The target was the mobile element protein from Vibrionaceae.

Target sequence: MAAKYVAPYRTKGKNDLNVAVAICEAVQRPATLFVPIKSPEQQAIFSVHRMREHWVRDQTAIMNRIRALLSELGLVTPVGRSSLMKHVPLIFEDAESELPQLARVVIHDAYQHLDALNQRIANNEQTFESFAKISNSVQRIMKVRGVGPQTATAILASIGNGAQFDKGRDFSAWLS

Starting binder: GLSPEEKEELKEQAAELIEEANKLAKKYRKEYEEYVAKYGDDDLPASLSNLSYTIDELFGIAGEIIRILLEND

Structure prediction before any mutation:
């Protein structure tokens, strides 16, 4: 019974929830109360994940605003964050372009905001790594192949509070 | 309780679900960024919503398996 749990999920379909129920029933374990996270540090890591979700969404939004502004000024940039991060500084440094000075100020301000968001997201990632070094629960979750500190802390946050993953975009943003 | 063999099998099943979910999450991010760059983020297409729900379902199932493993350590 247990050996067959994963095969249905590899063929994605409408039955994924039914297979999840079958796995839980085959193990013959009732849903048990997950031990609540009680320490202030653990509560803080959940807050770090929530704020990171906001920074990631803000990052996408400000990139789109920069791209739209450049497009209105006749400058088309390739889609993608890494490409934008490369091209905007070059545009800003090109004194021979016909870009008006006011537009340069606006682009510079928006780019500084984007850079600050990038730094906040990077700091969050370091926070997850530091927490994983001291949390027994996170270390146990990380024994699962392919699970690093960011994924493990997000899983712990989501399982421990009984929250449903049906706010699905939020969970996907946590892992992206 | 769970035998050592059953624990290892559940751990492998959780790993496979997470691997698939991570693969789909990379696909979702690429498609999301491309769509939003062209059309904005007001009305995301059903294909992105369906992909998002599938990713969350896979992580949810993996999370339930992990919870069972933690209970039986």
């Amino acid at each position: 019974m247990a050996a067959k749990y994963v095969a249905p999920y590899r063929t994605k379909g409408k039955n994924d929830l039914n297979v999840a129920v079958a796995i839980c029933e085959a193990v013959q374990r009732p849903a048990t109360l997950f031990v609540p996270i009680k320490s202030p540090e653990q509560q803080a890591i959940f807050s770090v994940h929530r704020m990171r979700e906001h920074w990631v969404r803000d990052q996408t939004a400000i990139m789109n605003r920069i791209r739209a502004l450049l497009s209105e000024l006749g400058l088309v940039t390739p889609v993608g964050r890494s490409s934008l991060m490369k091209h905007v500084p070059l545009i800003f440094e090109d004194a021979e372009s016909e870009l008006p000075q006011l537009a340069r100020v606006v682009i510079h301000d928006a780019y500084q905001h984007l850079d600050a968001l990038n730094q906040r997201i990077a700091n969050n990632e370091q926070t997850f790594e530091s927490f994983a070094k001291i949390s027994n629960s996170v270390q146990r979750i990380m024994k699962v192949r392919g699970v690093g500190p960011q994924t493990a802390t997000a899983i712990l946050a989501s399982i421990g509070n009984g929250a449903q993953f049906d706010k699905g975009r939020d969970f996907s943003a946590w892992l992206s | 309780g769970l035998s050592p063999e059953e624990k290892e099998e559940l751990k492998e099943q959780a790993a496979e679900l997470i691997e698939e979910a991570n693969k789909l999450a990379k696909k979702y991010r690429k498609e999301y960024e491309e769509y939003v760059a062209k059309y904005g983020d007001d009305d995301l297409p059903a294909s992105l919503s369906n992909l998002s729900y599938t990713i969350d379902e896979l992580f949810g199932i993996a999370g339930e398996i992990i919870r069972i493993l933690l209970e039986n350590d």

Every structure and binding change described here came from a computational prediction, not an experiment.

## Mutant 1

In silico, the binder mutation Ser52Lys raised affinity for the target. Ser52, on the second helix, had only grazed target Gly168, Arg169 and Ser172. With a shift in pose, lysine formed a salt bridge with target Asp170, suggesting that a long, positive side chain suited this spot. This mutant became the reference, the design to beat.

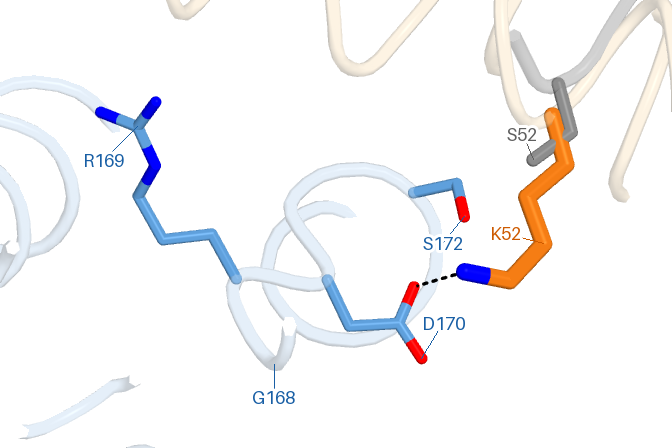
Ser52Lys beside target Gly168, Arg169, Asp170 and Ser172, with the old side chain gray, the new one orange and target residues blue. Here and below, any dashes link polar atoms that lie close in one sampled model; only those that persist from model to model count as bonds in the text.

## Mutant 2

By the model's reckoning, Arg29Leu/Glu57Leu bound more weakly than the reference. On the first helix, position 29 gave up its light touch on target Leu175 and Ser176. On the second, Leu57 packed against target Tyr5, where glutamate had brushed Gln28. The binder moved, and its Leu70 and Asp73 lost packing against target Ile141 and Arg140, respectively, which may have outweighed the new hydrophobic contact. We kept the reference.

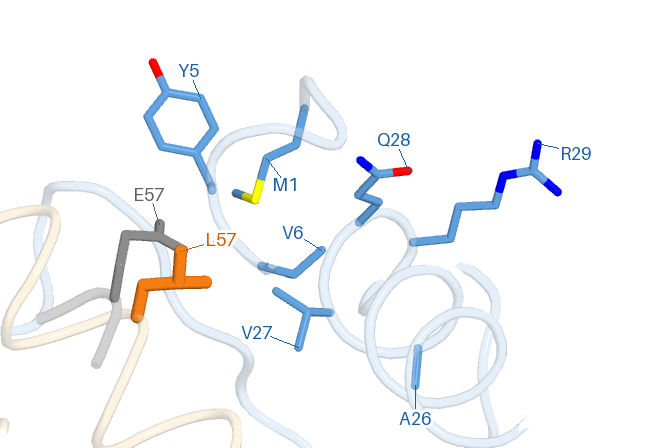
Glu57Leu, with target residues including Tyr5 and Gln28.

## Mutant 3

Relative to the reference, Lys52Arg/Ile61Arg made an equivalent predicted binder. In an altered pose, position 52 traded its salt bridge with target Asp170 for one with target Glu53, so positive charge there perhaps mattered more than the particular partner. Position 61, on the second helix, stopped packing against target Cys24 and found no lasting replacement. Neither mutation was retained.

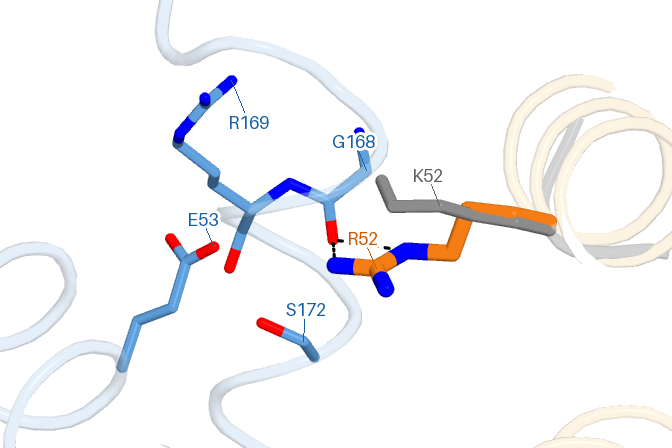
Lys52Arg near target Glu53, Gly168, Arg169 and Ser172, with the old binder overlaid on the new pose.

## Mutant 4

For Ala15Val/Ile61Phe, predicted binding went sharply downward. Ala15, on the first helix, had rested against target Arg145, and Ile61 against target Cys24. Both replacements added bulk and might have crowded the interface, but the model could not place this mutant reliably, leaving the cause open. The reference stood.

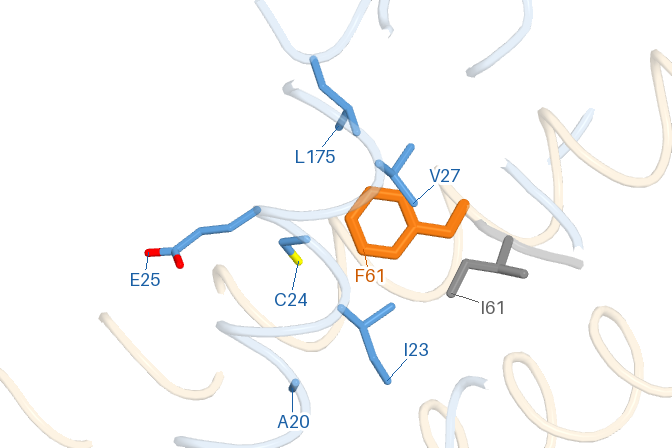
Ile61Phe, with target residues including Ala20, Ile23 and Cys24.

## Mutant 5

In silico, Ile18Arg/Gly60Phe greatly lowered affinity. Ile18 on the first helix had packed against target Val147, while Gly60 on the second had skimmed target Arg169. No trustworthy pose emerged. A charge at a hydrophobic contact or a large ring in place of glycine could each have been responsible. We carried neither forward.

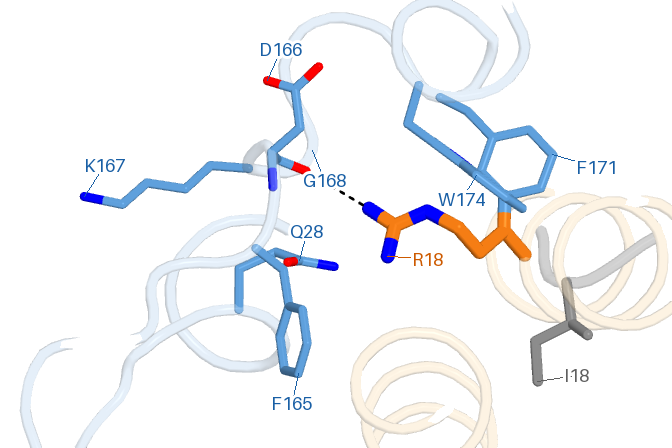
Ile18Arg, with target residues including Phe165, Phe171 and Trp174.

## Mutant 6

The model rated Gln13Asn/Ala15Val a far weaker binder than the reference. Gln13, on the first helix, had made only glancing contact with target Leu17 and Ala20, and Ala15 had sat against target Arg145. Again the binding pose was uncertain. Two large losses now shared Ala15Val, hinting that a branched side chain fitted poorly there, although it was never tested alone. This pair was dropped.

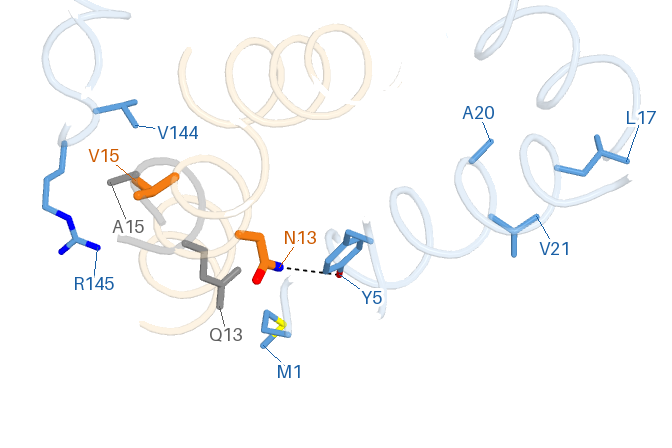
Gln13Asn/Ala15Val, with target residues including Leu17, Ala20, Val144 and Arg145.

## Mutant 7

Compared with the reference, Ala14Ser/Arg67Leu made a much poorer binder in the prediction. Position 14, on the first helix, lost its faint contact with target Val144. On the second helix, Arg67 had packed against target Leu33 and Ile159, and leucine kept only Ile159. As the pose changed, binder Glu64 gained a salt bridge with target Arg29, but binder Glu19 lost one with target Arg145. These exchanges did not clearly account for so large a drop. The reference stayed.

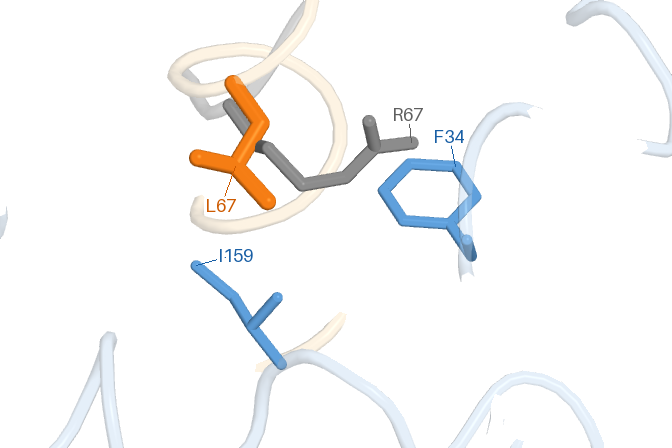
Arg67Leu near target Phe34 and Ile159, with the old binder superposed on the new pose.

## Mutant 8

With Ile61Arg alone, predicted binding moved in neither direction. Position 61 again let go of target Cys24, but the binder shifted and its Ile68 packed there instead, possibly compensating. The result also implied that Lys52Arg had been roughly neutral in mutant 3. We did not adopt the mutation.

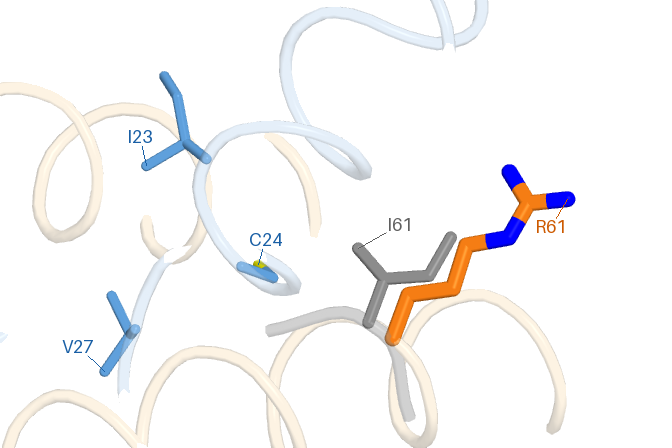
Ile61Arg near target Ile23, Cys24 and Val27.

## Mutant 9

In silico, Ala37Asn/Leu70Gln cut affinity severely. Ala37, on the first helix, had lightly touched target Asn64, Arg67 and Val79. Leu70, late in the second helix, had packed against target Arg140 and Ile141 and made a backbone hydrogen bond to Arg140. A polar amide plausibly suited that packing site badly, but with two mutations and no dependable pose, this remained an inference. Both were discarded.

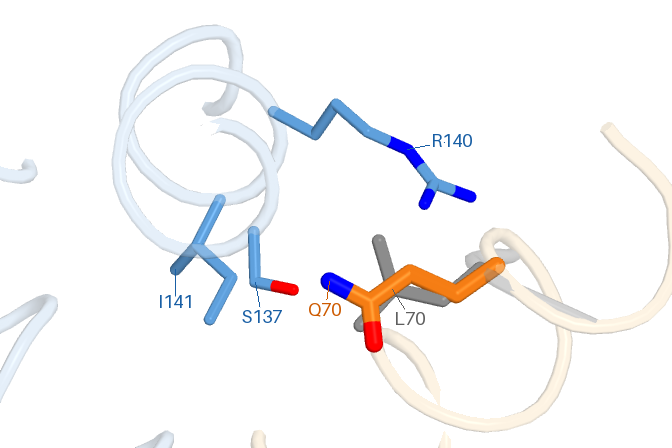
Leu70Gln near target Ser137, Arg140 and Ile141, with the mutant overlaid on the earlier design's pose.

## Mutant 10

By the model's estimate, Lys52Glu/Phe59Tyr was a weaker binder than the reference. Reversing the charge at 52 removed the salt bridge with target Asp170 and left only a brush with target Gly168. Phe59, on the second helix, had packed against target Phe171 and Leu175; tyrosine kept Phe171 but swapped Leu175 for Thr151. In the shifted pose, binder Asn22 gained a hydrogen bond to the backbone of target Gly146. The charge reversal was a likely culprit, though the added hydroxyl could have contributed. The reference was unchanged.

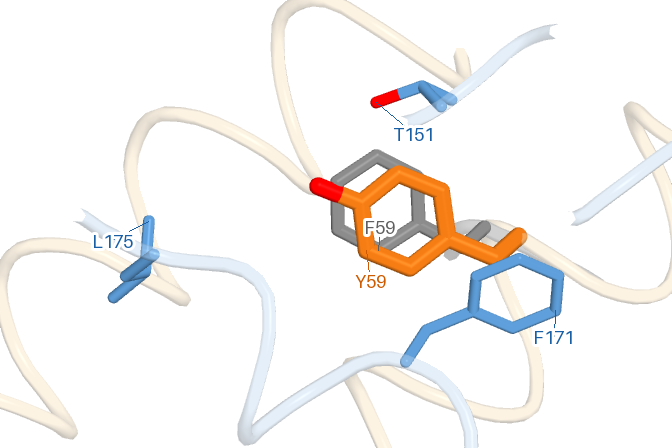
Phe59Tyr among target Thr151, Phe171 and Leu175.

## Mutant 11

Relative to the reference, Arg67Met made a poorer predicted binder. Methionine still packed against target Ile159 but exchanged target Leu33 for Phe34. The binder resettled, gaining first-helix contacts with target Ile23, Val144 and Gly146 while its Ile61 left target Cys24. The contacts offered no clear explanation, but this single mutation suggested that arginine supplied something a hydrophobic side chain did not. We kept Arg67.

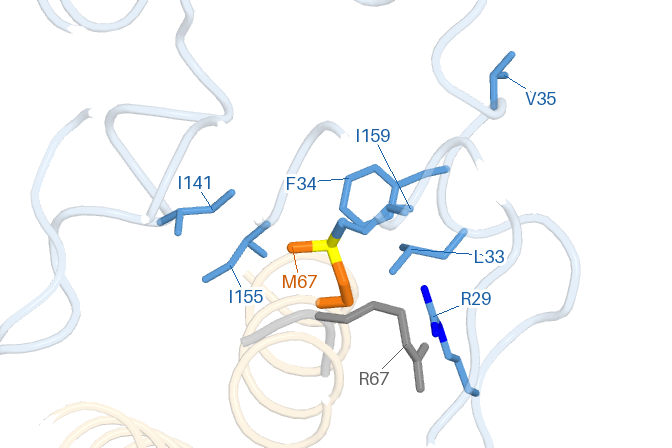
Arg67Met, with target residues including Leu33, Phe34 and Ile159.

## Mutant 12

For Lys11Asn/Gly63Ala, the predicted direction of binding was upward. On the first helix, Lys11 had grazed target Val144, and Asn11 grazed Arg145 too. On the second, Ala63 added target Ser158 to glycine's light contacts with Ile155 and Ile159. The pose changed, bringing binder Ala25 against target Ala173 and binder Tyr28 against target Ala173 and Trp174, while binder Ile61 left Cys24. Removing a positive charge near Arg145 may have helped, as may alanine's preference for helices, but we could not divide the credit. This became the reference.

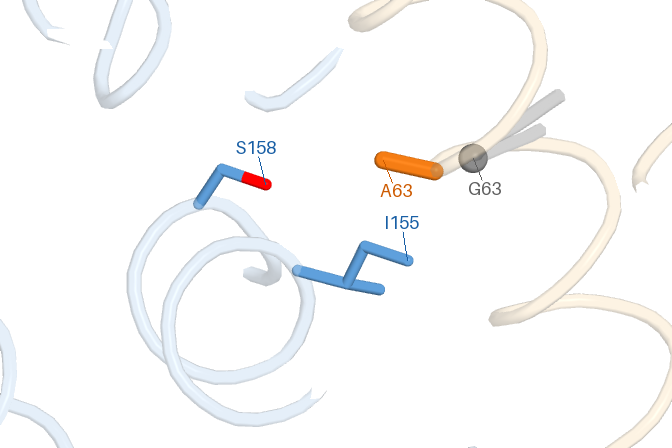
Gly63Ala beside target Ile155 and Ser158.

## Mutant 13

In silico, Ile61Arg on this new background left affinity about the same. Ile61 had now been packing against target Leu17 and Ala20, whereas arginine held no stable contact. The binder shifted off target Ala173 and Trp174, while its Ile18 reached target Thr151 and its Tyr28 reached target Ser172. Packing at 61 again appeared dispensable, and the reference stood.

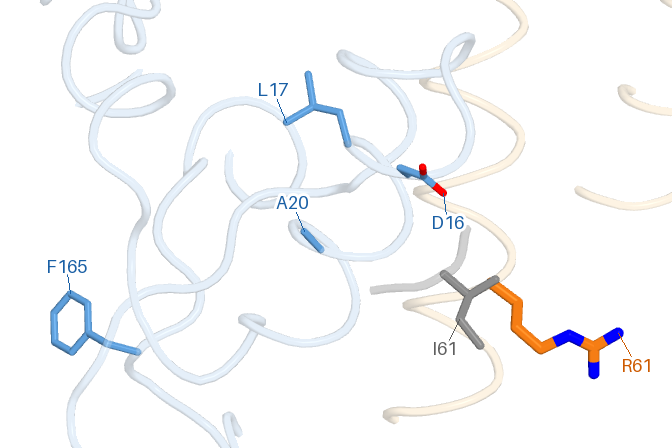
Ile61Arg near target Asp16, Leu17, Ala20 and Phe165.

## Mutant 14

The model judged Phe59Met/Gly60Asp a stronger binder than the reference. Phe59 had packed against target Ala154, Ile155, Ser172 and Leu175; flexible methionine settled against Ile155, Phe171 and Leu175, keeping the contact hydrophobic. Gly60 had barely reached target Phe165, whereas aspartate formed a salt bridge with target Arg169. With the accompanying movement, binder Asn11 packed against target Val144, and binder Ala25 and Tyr28 left Ala173 and Trp174 for target Leu175 and Ser172. The new charge pair was an attractive explanation, but neither mutation was tested alone. Both entered the reference.

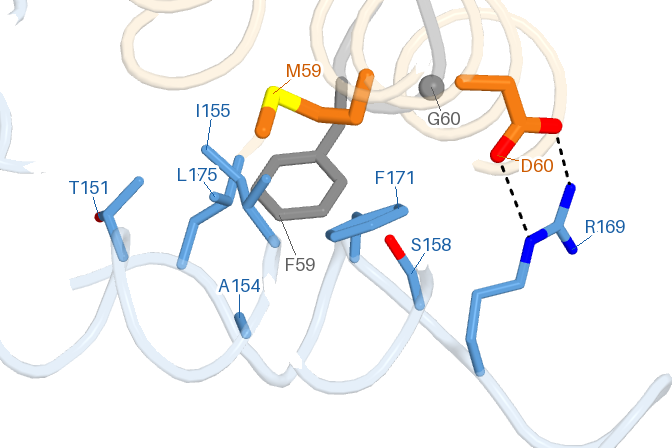
Phe59Met/Gly60Asp, with target residues including Ile155, Arg169, Phe171 and Leu175.

## Mutant 15

Against the reference, Glu64Gln/Leu70Met was predicted to bind equally well. Glu64, on the second helix, had lacked a stable partner, and glutamine just reached target Val27. Met70 preserved leucine's packing on target Arg140 and Ile141 and the backbone hydrogen bond, and added target Ser137. Binder Lys52 also gained packing against target Asp170. Another nonpolar side chain thus seemed acceptable at 70, but we kept the reference.

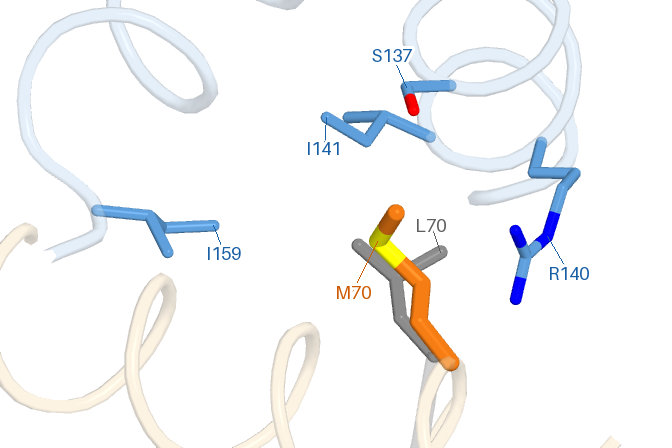
Leu70Met near target Ser137, Arg140, Ile141 and Ile159.

## What the predictions favored

The best design was mutant 14, carrying Lys11Asn/Ser52Lys/Phe59Met/Gly60Asp/Gly63Ala. It had a confidently modelled interface and far better predicted binding than the start.

Final binder: GLSPEEKEELNEQAAELIEEANKLAKKYRKEYEEYVAKYGDDDLPASLSNLKYTIDELMDIAAEIIRILLEND

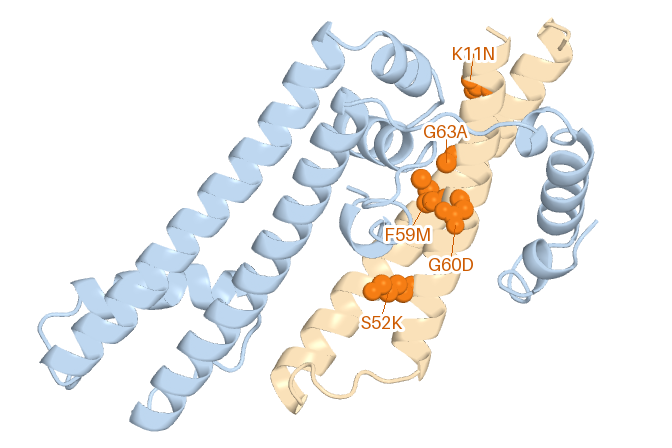
The final complex, with the target pale blue, the binder pale orange and side chains that differ from the start as orange spheres.

The predictions favored nonpolar side chains along the target's hydrophobic surface: binder Ile18 on Val147 and Ile155, Met59 on Ile155, Phe171 and Leu175, Ile66 on Ile141, Val144 and Ile155, and leucine or methionine at 70 on Arg140 and Ile141. Around these, they favored complementary charges: a positive residue at binder 52 near target Asp170, Asp56 and Asp60 facing target Arg169, Glu12 and Glu19 facing target Arg145, and Asp73 facing target Arg140. Several of these positions were never varied, so their support came from modelled contacts alone.

The preferred design also kept arginine at binder 67, alanine at 15 and 63, and asparagine at 11, while position 61 tolerated arginine. The clearest thing to avoid was methionine at 67. On the weaker evidence of paired mutations, the predictions also disfavored leucine at 67, added bulk at 15, aromatic rings at 60 or 61, negative charge at 52, and charged or polar replacements at 18 and 70.